# A Minibinder Against Methionine–tRNA Ligase

The starting design is a helical minibinder of 84 residues that sits against the loops and strands of methionine–tRNA ligase from Candidatus Woesebacteria. Every structure and binding effect here is predicted by computer rather than measured.

Target sequence: MDEITIDDFSKIEIRVGKVIEATLVPESSKLIKLGVSFGESGERTVFAGIKAWYQPEDLVGKNFVFVYNLKPKPMMGELSQGMMMAAEDEGEKECVLLIPDKDIPEGTRVH

Starting design: NELEEFVELIFETLDEAEEILANAIYGGRRLAEAGDEEKLREYIMASIRFVIDDEELFRRMEEHFDKYGLIEEFRRAYREVLRQ

Predicted starting complex, target first:
């Protein structure tokens, strides 16, 4: 396993995002489509493969942790701009989303 | 049917290259059918950016768009990517 430097880690831009909209993707057994606010950094659409563990109602209005600086990924005729971060066990039996332990503004950079 | 086959590739495949190709053409065809030319152009541009450094994958993507009658849209989007 190769070690990385703090400079390597710094290439990844991670931010708190508030889910302001969440809808099921009918064609998918895995995806939920998220509207995510990053405060002054704007709003984005993010697709997350968490349908087996979460419902839209579990997500709307809450802050989660996202990778922000990914290339926009074409998904089903839309662009997904970021990645919702989760702790996932081996074999994908459990998937748990990451949240700030205290209130903090959406858009705050995670270091 | 053909569209259902692309949907299955998008959600069931383990091959990242096949997923990229399936998403590009499935989404491109849906946007073309909807007549949303601006979104179609942006969508193809984003698709190209995922494959532009992989000559083989780029060629396969171009072939898929050609097969489905979207080669002019693909080439227009490619020219825009090159300008940026």
């Amino acid at each position: 396993m190769d070690e990385i430097t703090i400079d390597d880690f710094s290439k990844i831009e991670i931010r708190v995002g508030k889910v302001i909209e969440a809808t099921l993707v009918p064609e998918s057994s895995k995806l939920i489509k998220l509207g995510v606010s990053f405060g002054e950094s704007g709003e984005r659409t993010v697709f997350a493969g968490i349908k087996a563990w979460y419902q839209p109602e579990d997500l709307v209005g809450k802050n989660f942790v996202f990778v922000y600086n990914l290339k926009p990924k074409p998904m089903m005729g839309e662009l997904s701009q970021g990645m919702m971060m989760a702790a996932e066990d081996e074999g994908e039996k459990e998937c748990v989303l990451l949240i700030p332990d205290k209130d903090i503004p959406e858009g705050t950079r995670v270091h | 049917n053909e569209l259902e086959e692309f949907v299955e590739l998008i959600f069931e495949t383990l091959d990242e290259a096949e997923e990229i190709l399936a998403n590009a053409i499935y989404g491109g065809r849906r946007l073309a059918e909807a007549g949303d030319e601006e979104k179609l152009r942006e969508y193809i541009m984003a698709s190209i950016r995922f494959v532009i450094d992989d000559e083989e994958l780029f060629r396969r993507m171009e072939e898929h768009f050609d097969k489905y009658g979207l080669i002019e849209e693909f080439r227009r989007a490619y020219r825009e990517v090159l300008r940026q």

The binder's first helix lays Ile10 and Phe11 against the target's Met76, and Phe11 also reaches target Glu27, Ser28 and Leu31. On the second helix, Glu19 forms a salt bridge with target Lys73, while Asn23 touches target Pro74 and Met75 and hydrogen bonds to the Met76 backbone. Further along, binder Tyr26 leans on Met76, and the binder's own Leu31 meets target Gly77.

On the third helix, Tyr43 covers target Pro74, Gly77, Glu78 and Leu79 and hydrogen bonds to the Gly77 backbone. Binder Ala46 meets Leu79, and binder Phe50 lies along target Lys71 through Pro74. Every swap is made in the binder, and each mutant is compared with the best design so far.

## Along the target's Lys71 to Leu79 stretch

Could Leu14Ala, Tyr43Phe and Phe50Tyr together boost binding to the target?

Prediction: No, they likely reduce it greatly. The mutant has no reliable placement, so only the old contacts can guide us. Phenylalanine lacks the hydroxyl that lets Tyr43 bond to the target's Gly77 backbone, a plausible cost, though the other swaps may contribute.

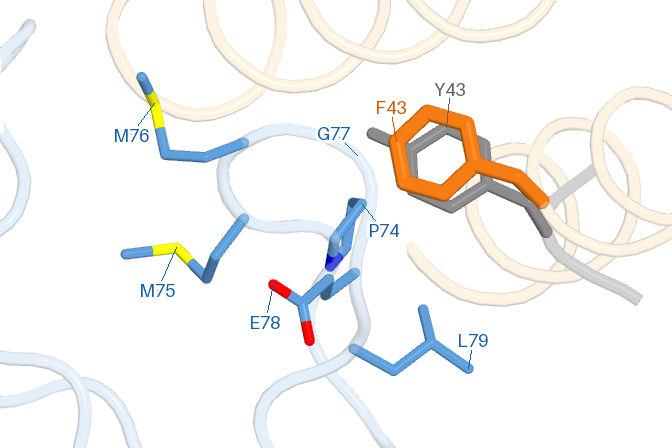
Tyr43Phe beside target Pro74 through Leu79, with the old side chain gray, the new one orange and the target's residues blue. Here and below, any dashes link polar atoms that lie close in one sampled model; the discussion ignores those that don't recur across predictions.

Can you tell me whether Glu12Asp with Asn23Thr improves or worsens binding?

Prediction: The pair worsens it, and the bound arrangement becomes uncertain. Binder Glu12 only grazes target Ser29, so suspicion falls more on position 23, where a short, branched threonine may miss the target's Met76 backbone.

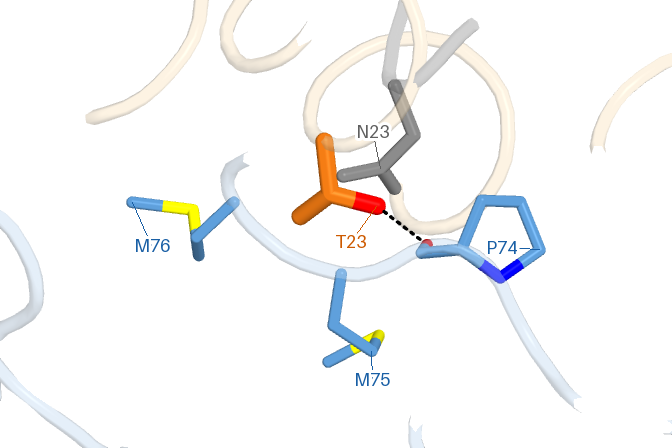
Asn23Thr beside target Pro74, Met75 and Met76.

Is binding preserved in the mutant with Arg30Tyr and Leu31Asn?

Prediction: No, it is sharply reduced, and no dependable complex emerges. One swap removes a positive charge near target Glu27, and the other puts a polar amide where leucine rests on target Gly77. Either could matter.

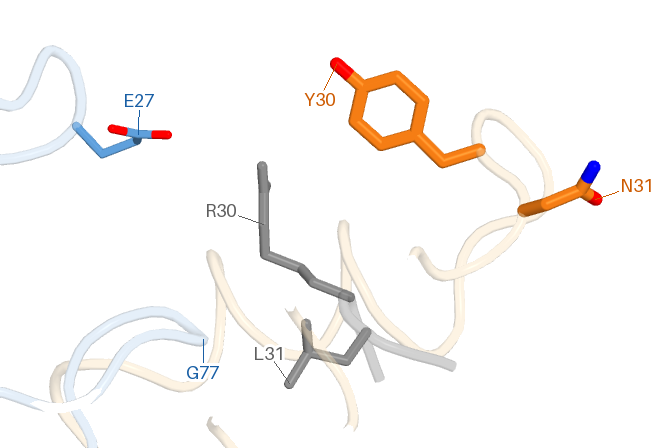
Leu31Asn and Arg30Tyr, laid onto the earlier design's pose, with target Glu27 and Gly77.

Would you expect Tyr26Phe with Phe50Glu to loosen the binder's hold?

Prediction: Yes, it loosens. Binder Phe26 makes no lasting contact. Glu50 keeps target Pro74 and forms a salt bridge with Lys73, but gives up Lys71 and Pro72. Binder Glu19 loses its own bridge to Lys73, so one charge pair seems merely to replace another. Binder Ala46 gains Pro74, while Ile10 leaves target Met76 and Phe11 leaves target Glu27.

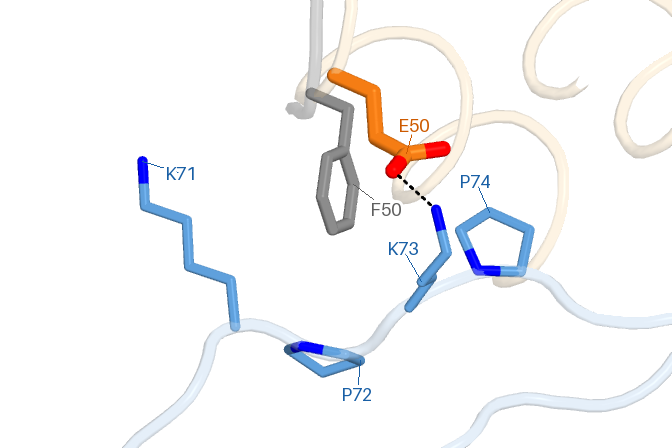
Phe50Glu beside target Lys71, Pro72, Lys73 and Pro74.

In your opinion, does Asn23Ser with Phe50Lys push affinity up or down?

Prediction: Far down, with no trustworthy fit to inspect. Serine may be too short for the bond to target Met76, and the new lysine may be repelled by target Lys71 and Lys73.

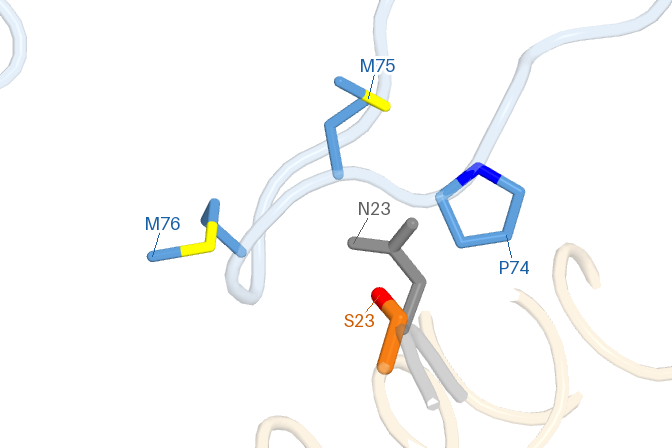
Asn23Ser, laid onto the earlier design's pose, with target Pro74, Met75 and Met76.

Could Asn23Ser boost binding when paired with Ala46Phe?

Prediction: No, binding likely falls steeply, and the binder's position is unresolved. Besides the shortened side chain at 23, a large ring may crowd the spot where alanine meets target Leu79. The two effects cannot be separated.

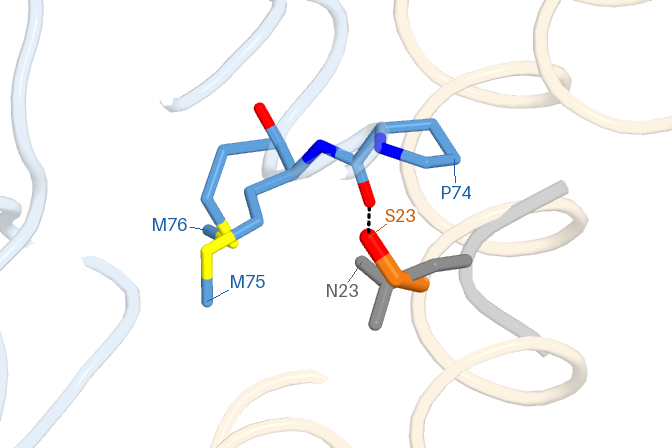
Asn23Ser beside target Pro74, Met75 and Met76.

Does Asn23Leu, on its own, improve or worsen binding?

Prediction: It worsens it greatly, leaving no convincing complex. Leucine is about the size of asparagine but has no side-chain group that can hydrogen bond to the target's Met76 backbone. This single swap suggests that the polar amide matters beyond the space it fills.

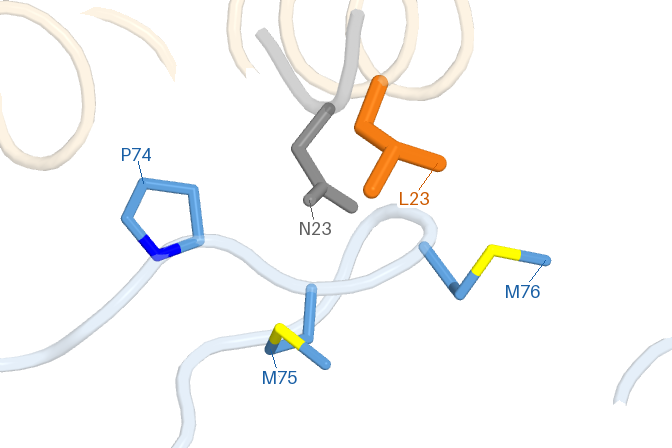
Asn23Leu, laid onto the earlier design's pose, with target Pro74, Met75 and Met76.

Is binding preserved in the Glu19Asp mutant?

Prediction: No, it is reduced, and the mutant cannot be placed with confidence. Aspartate keeps the charge but is one carbon shorter, so it may reach target Lys73 less easily in this design.

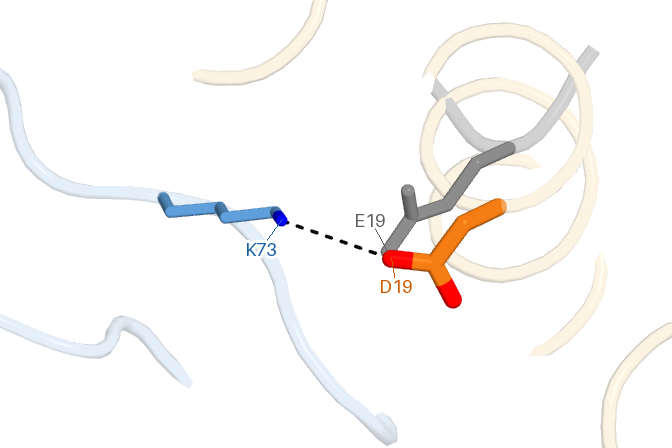
Glu19Asp beside target Lys73.

## Around the target's Met76 and Pro74

Would you expect Ile10Val with Phe11Tyr to loosen the hold?

Prediction: Yes, it loosens. The smaller Val10 falls away from target Met76, while Tyr11 keeps Met76 but loses target Glu27, Ser28 and Leu31. Binder Glu19, Asn23 and Phe50 also lose target Lys73, Pro74 and Lys71, respectively, which suggests a shift across the interface.

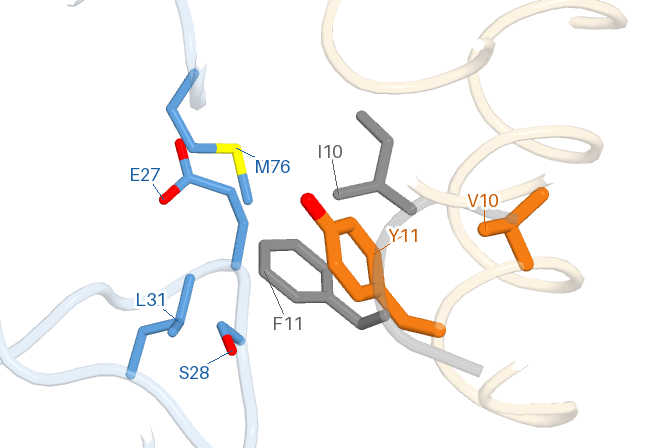
Phe11Tyr and Ile10Val beside target Glu27, Ser28, Leu31 and Met76.

Which way do you think Ile10Val, Ser47Asn and Phe50Asp push affinity?

Prediction: Down, by a wide margin, and the new contacts cannot be read reliably. The swaps trim a side chain on target Met76, enlarge one that skims target Pro74, and replace a broad ring with a short acid. Lost nonpolar packing is one possible cause.

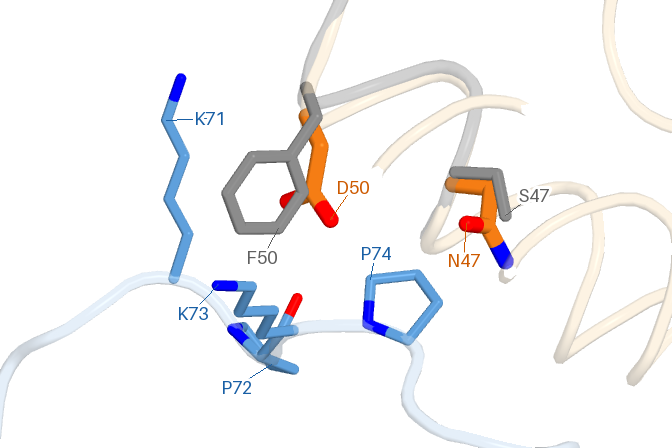
Phe50Asp and Ser47Asn, laid onto the earlier design's pose, with target Lys71 through Pro74.

Could Tyr26Lys boost binding to the target?

Prediction: No, it likely reduces it severely, and no settled arrangement appears. Although target Glu27 is nearby, a charged lysine probably makes a poor substitute for the ring that covers the nonpolar side chain of target Met76.

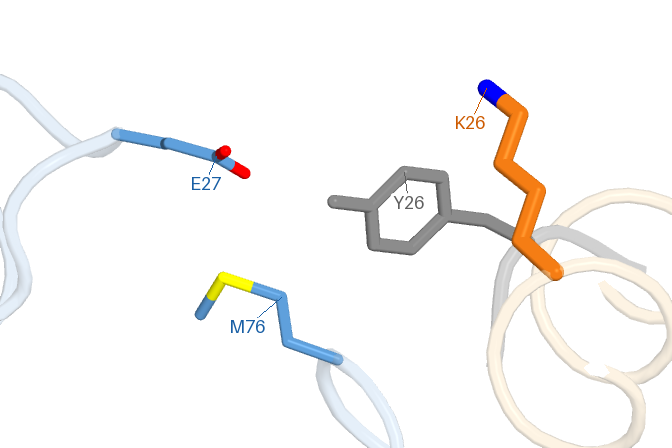
Tyr26Lys beside target Glu27 and Met76.

## The binder's third helix and its neighbours

Can you tell me whether Arg49Asp improves or worsens binding?

Prediction: It improves it. Both side chains only brush target Lys71, and the contact gained lies elsewhere, between binder Ala46 and target Pro74. A negative charge may suit the neighbourhood of target Lys71 and Lys73, though no new salt bridge confirms this. Arg49Asp is carried forward into the best design so far.

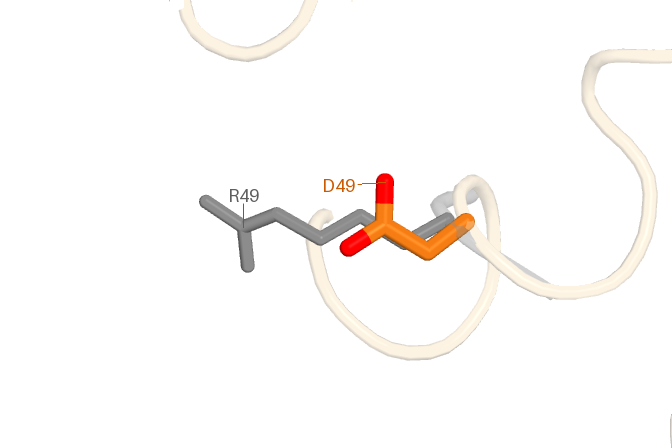
Arg49Asp, with no target residue close enough to be drawn.

Is binding preserved when Ile10Phe, Leu31Asn and Tyr43Phe are added?

Prediction: No, it is much reduced, and where the binder sits is unclear. Extra bulk beside target Met76, lost leucine packing on target Gly77 and the missing tyrosine hydroxyl are all candidate causes.

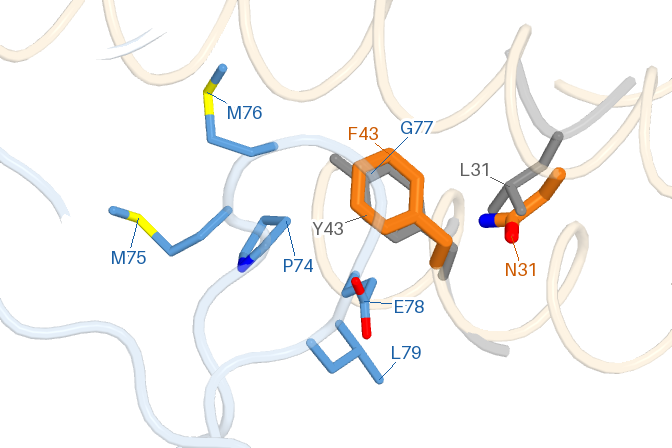
Tyr43Phe and Leu31Asn beside target Pro74 through Leu79.

Would you expect Tyr43Phe, Ile48Leu and Asp53Gly to loosen the hold?

Prediction: Yes, drastically, with no credible complex remaining. Neither binder Ile48 nor Asp53 holds the target steadily, so the lost hydrogen bond to target Gly77 is again a suspect. Still, the other swaps could disturb the binder's own fold.

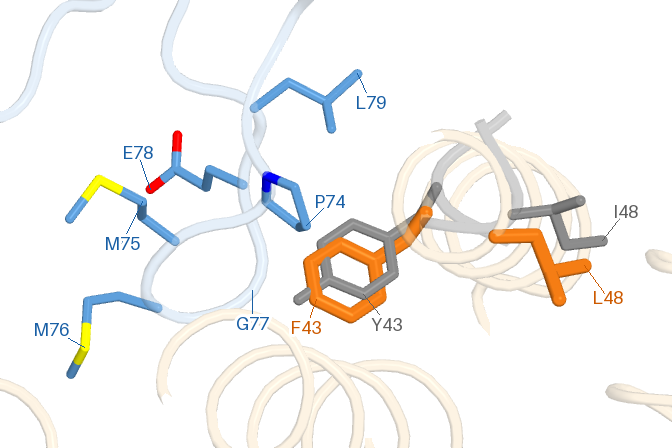
Tyr43Phe and Ile48Leu beside target Pro74 through Leu79.

## Between the target's Glu27 and Met76 loops

What is your opinion: do Phe11Asn, Phe50Gln and His64Met push affinity up or down?

Prediction: Up. Where Phe11 offers only packing, Asn11 hydrogen bonds to the backbone of target Glu27 and Ser29 and to the Ser29 side chain. It also rests on Ser28 and Ser29, and its own backbone bonds to target Lys30. A small amide appears well suited to this polar loop. Binder Tyr26 adds a bond to Glu27, and binder Val7 reaches target Met76.

In exchange, position 11 leaves target Leu31 and Met76, and Gln50 keeps only target Pro74. Binder Glu19 loses its salt bridge, and Asn23 its packing on target Pro74 and Met75. Met64, like the histidine before it, has no regular target contact. All three swaps are carried forward and share the credit.

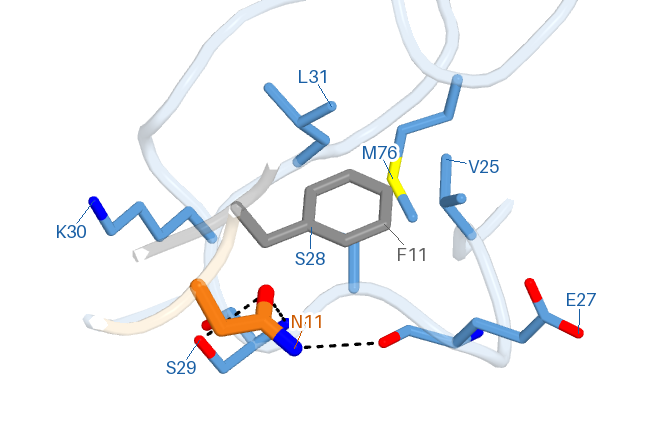
Phe11Asn beside target Val25, Glu27 through Leu31, and Met76.

Could Asn11Phe with Asp49Arg boost binding now?

Prediction: No, they likely reduce it greatly. Phe11 recovers its old packing, but the asparagine's hydrogen bonds vanish, and neither residue at 49 holds the target steadily. Binder Val7 leaves target Met76, and Tyr26 loses its bond to target Glu27. Binder Arg30 trades a salt bridge with Glu27 for a bond to the Met76 backbone. This supports a role for Asn11, although the helpful swap at 49 is undone too.

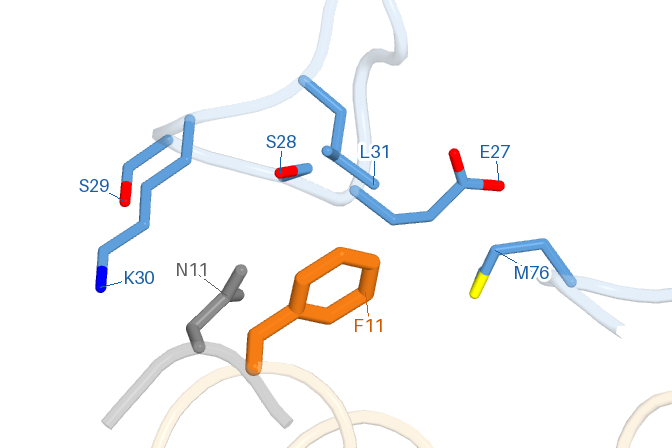
Asn11Phe beside target Glu27 through Leu31 and Met76.

Does Leu31Tyr in the binder improve or worsen binding?

Prediction: It worsens it. Leucine by now only skims target Gly77, whereas tyrosine presses against it and bonds to its backbone. Binder Tyr26 also gains Gly77, and Ala46 gains target Pro72. However, Asn11 loses its bond to target Lys30 and Tyr26 its bond to target Glu27, so a closer fit on one loop may cost the fit on the other.

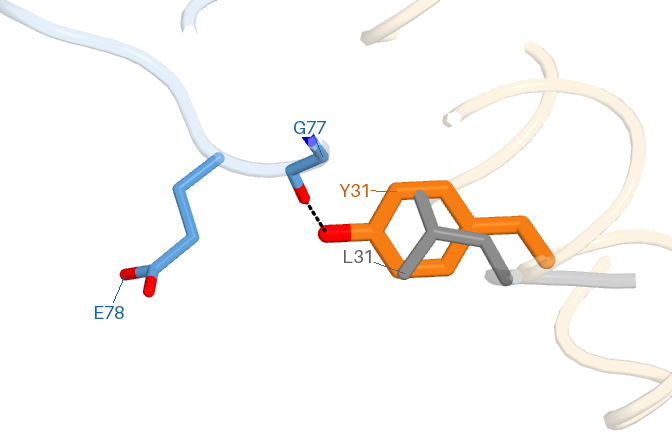
Leu31Tyr beside target Gly77 and Glu78.

Is binding preserved in the mutant with Leu14Glu and Tyr26Leu?

Prediction: Preserved and improved. Leu26 gives up the hydrogen bond to target Glu27 but stays on target Met76, where its nonpolar side chain plausibly fits well. Binder Ala46 gains target Pro72, Val7 leaves Met76, and position 14 has no lasting target contact before or after. These contacts do not fully explain the gain or assign it to either swap. Both are kept.

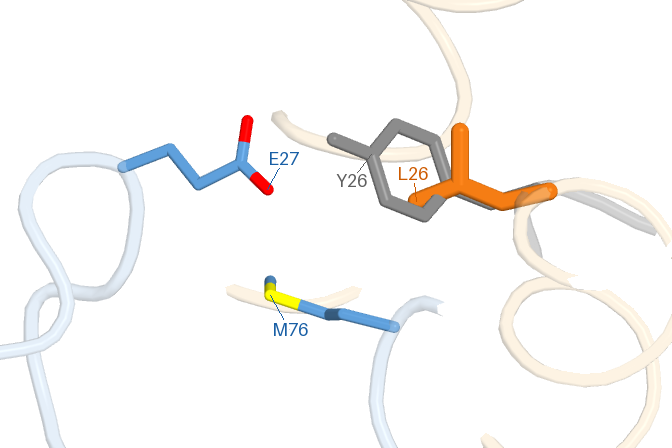
Tyr26Leu beside target Glu27 and Met76.

## The whole interface

That mutant is the best design overall, predicted to bind far better than the start and modelled with a confident interface. It carries Phe11Asn, Leu14Glu, Tyr26Leu, Arg49Asp, Phe50Gln and His64Met.

Final design: NELEEFVELINETEDEAEEILANAILGGRRLAEAGDEEKLREYIMASIDQVIDDEELFRRMEEMFDKYGLIEEFRRAYREVLRQ

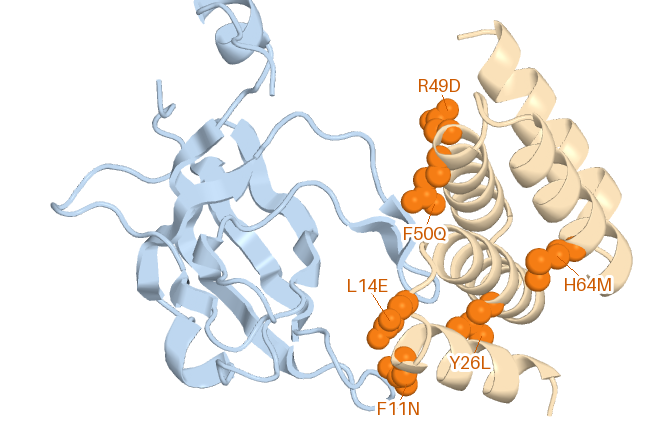
The final complex, with the target pale blue, the binder pale orange and the side chains that differ from the start as orange spheres.

So what does this target want? The predictions favor hydrogen bonds to the backbone of its loops: binder Asn11 to target Glu27 and Ser29, Asn23 to target Met76, and Tyr43 to target Gly77. The case for Asn23 is the cleanest, since positions 11 and 43 change only alongside others.

Around these bonds, they favor nonpolar cover for target Met76 from binder Ile10 and Leu26, and a small Ala46 against target Pro72 and Pro74. Target Glu27 takes a salt bridge from binder Arg30 and packing from Val7. Near the target's Lys71, aspartate is preferred to arginine at binder position 49, and glutamine can serve at 50, at least with its accompanying swaps.

The predictions argue against replacing the amide at 23, putting lysine at 26, enlarging 31 to tyrosine or shortening Glu19 while it bridges to target Lys73. More tentatively, they disfavor removing the hydroxyl at 43, placing a charge at 50, trimming 10 to valine or putting asparagine at 31. Overall, they favor a binder that holds both target loops at once and avoids gaining contact on one at the other's expense.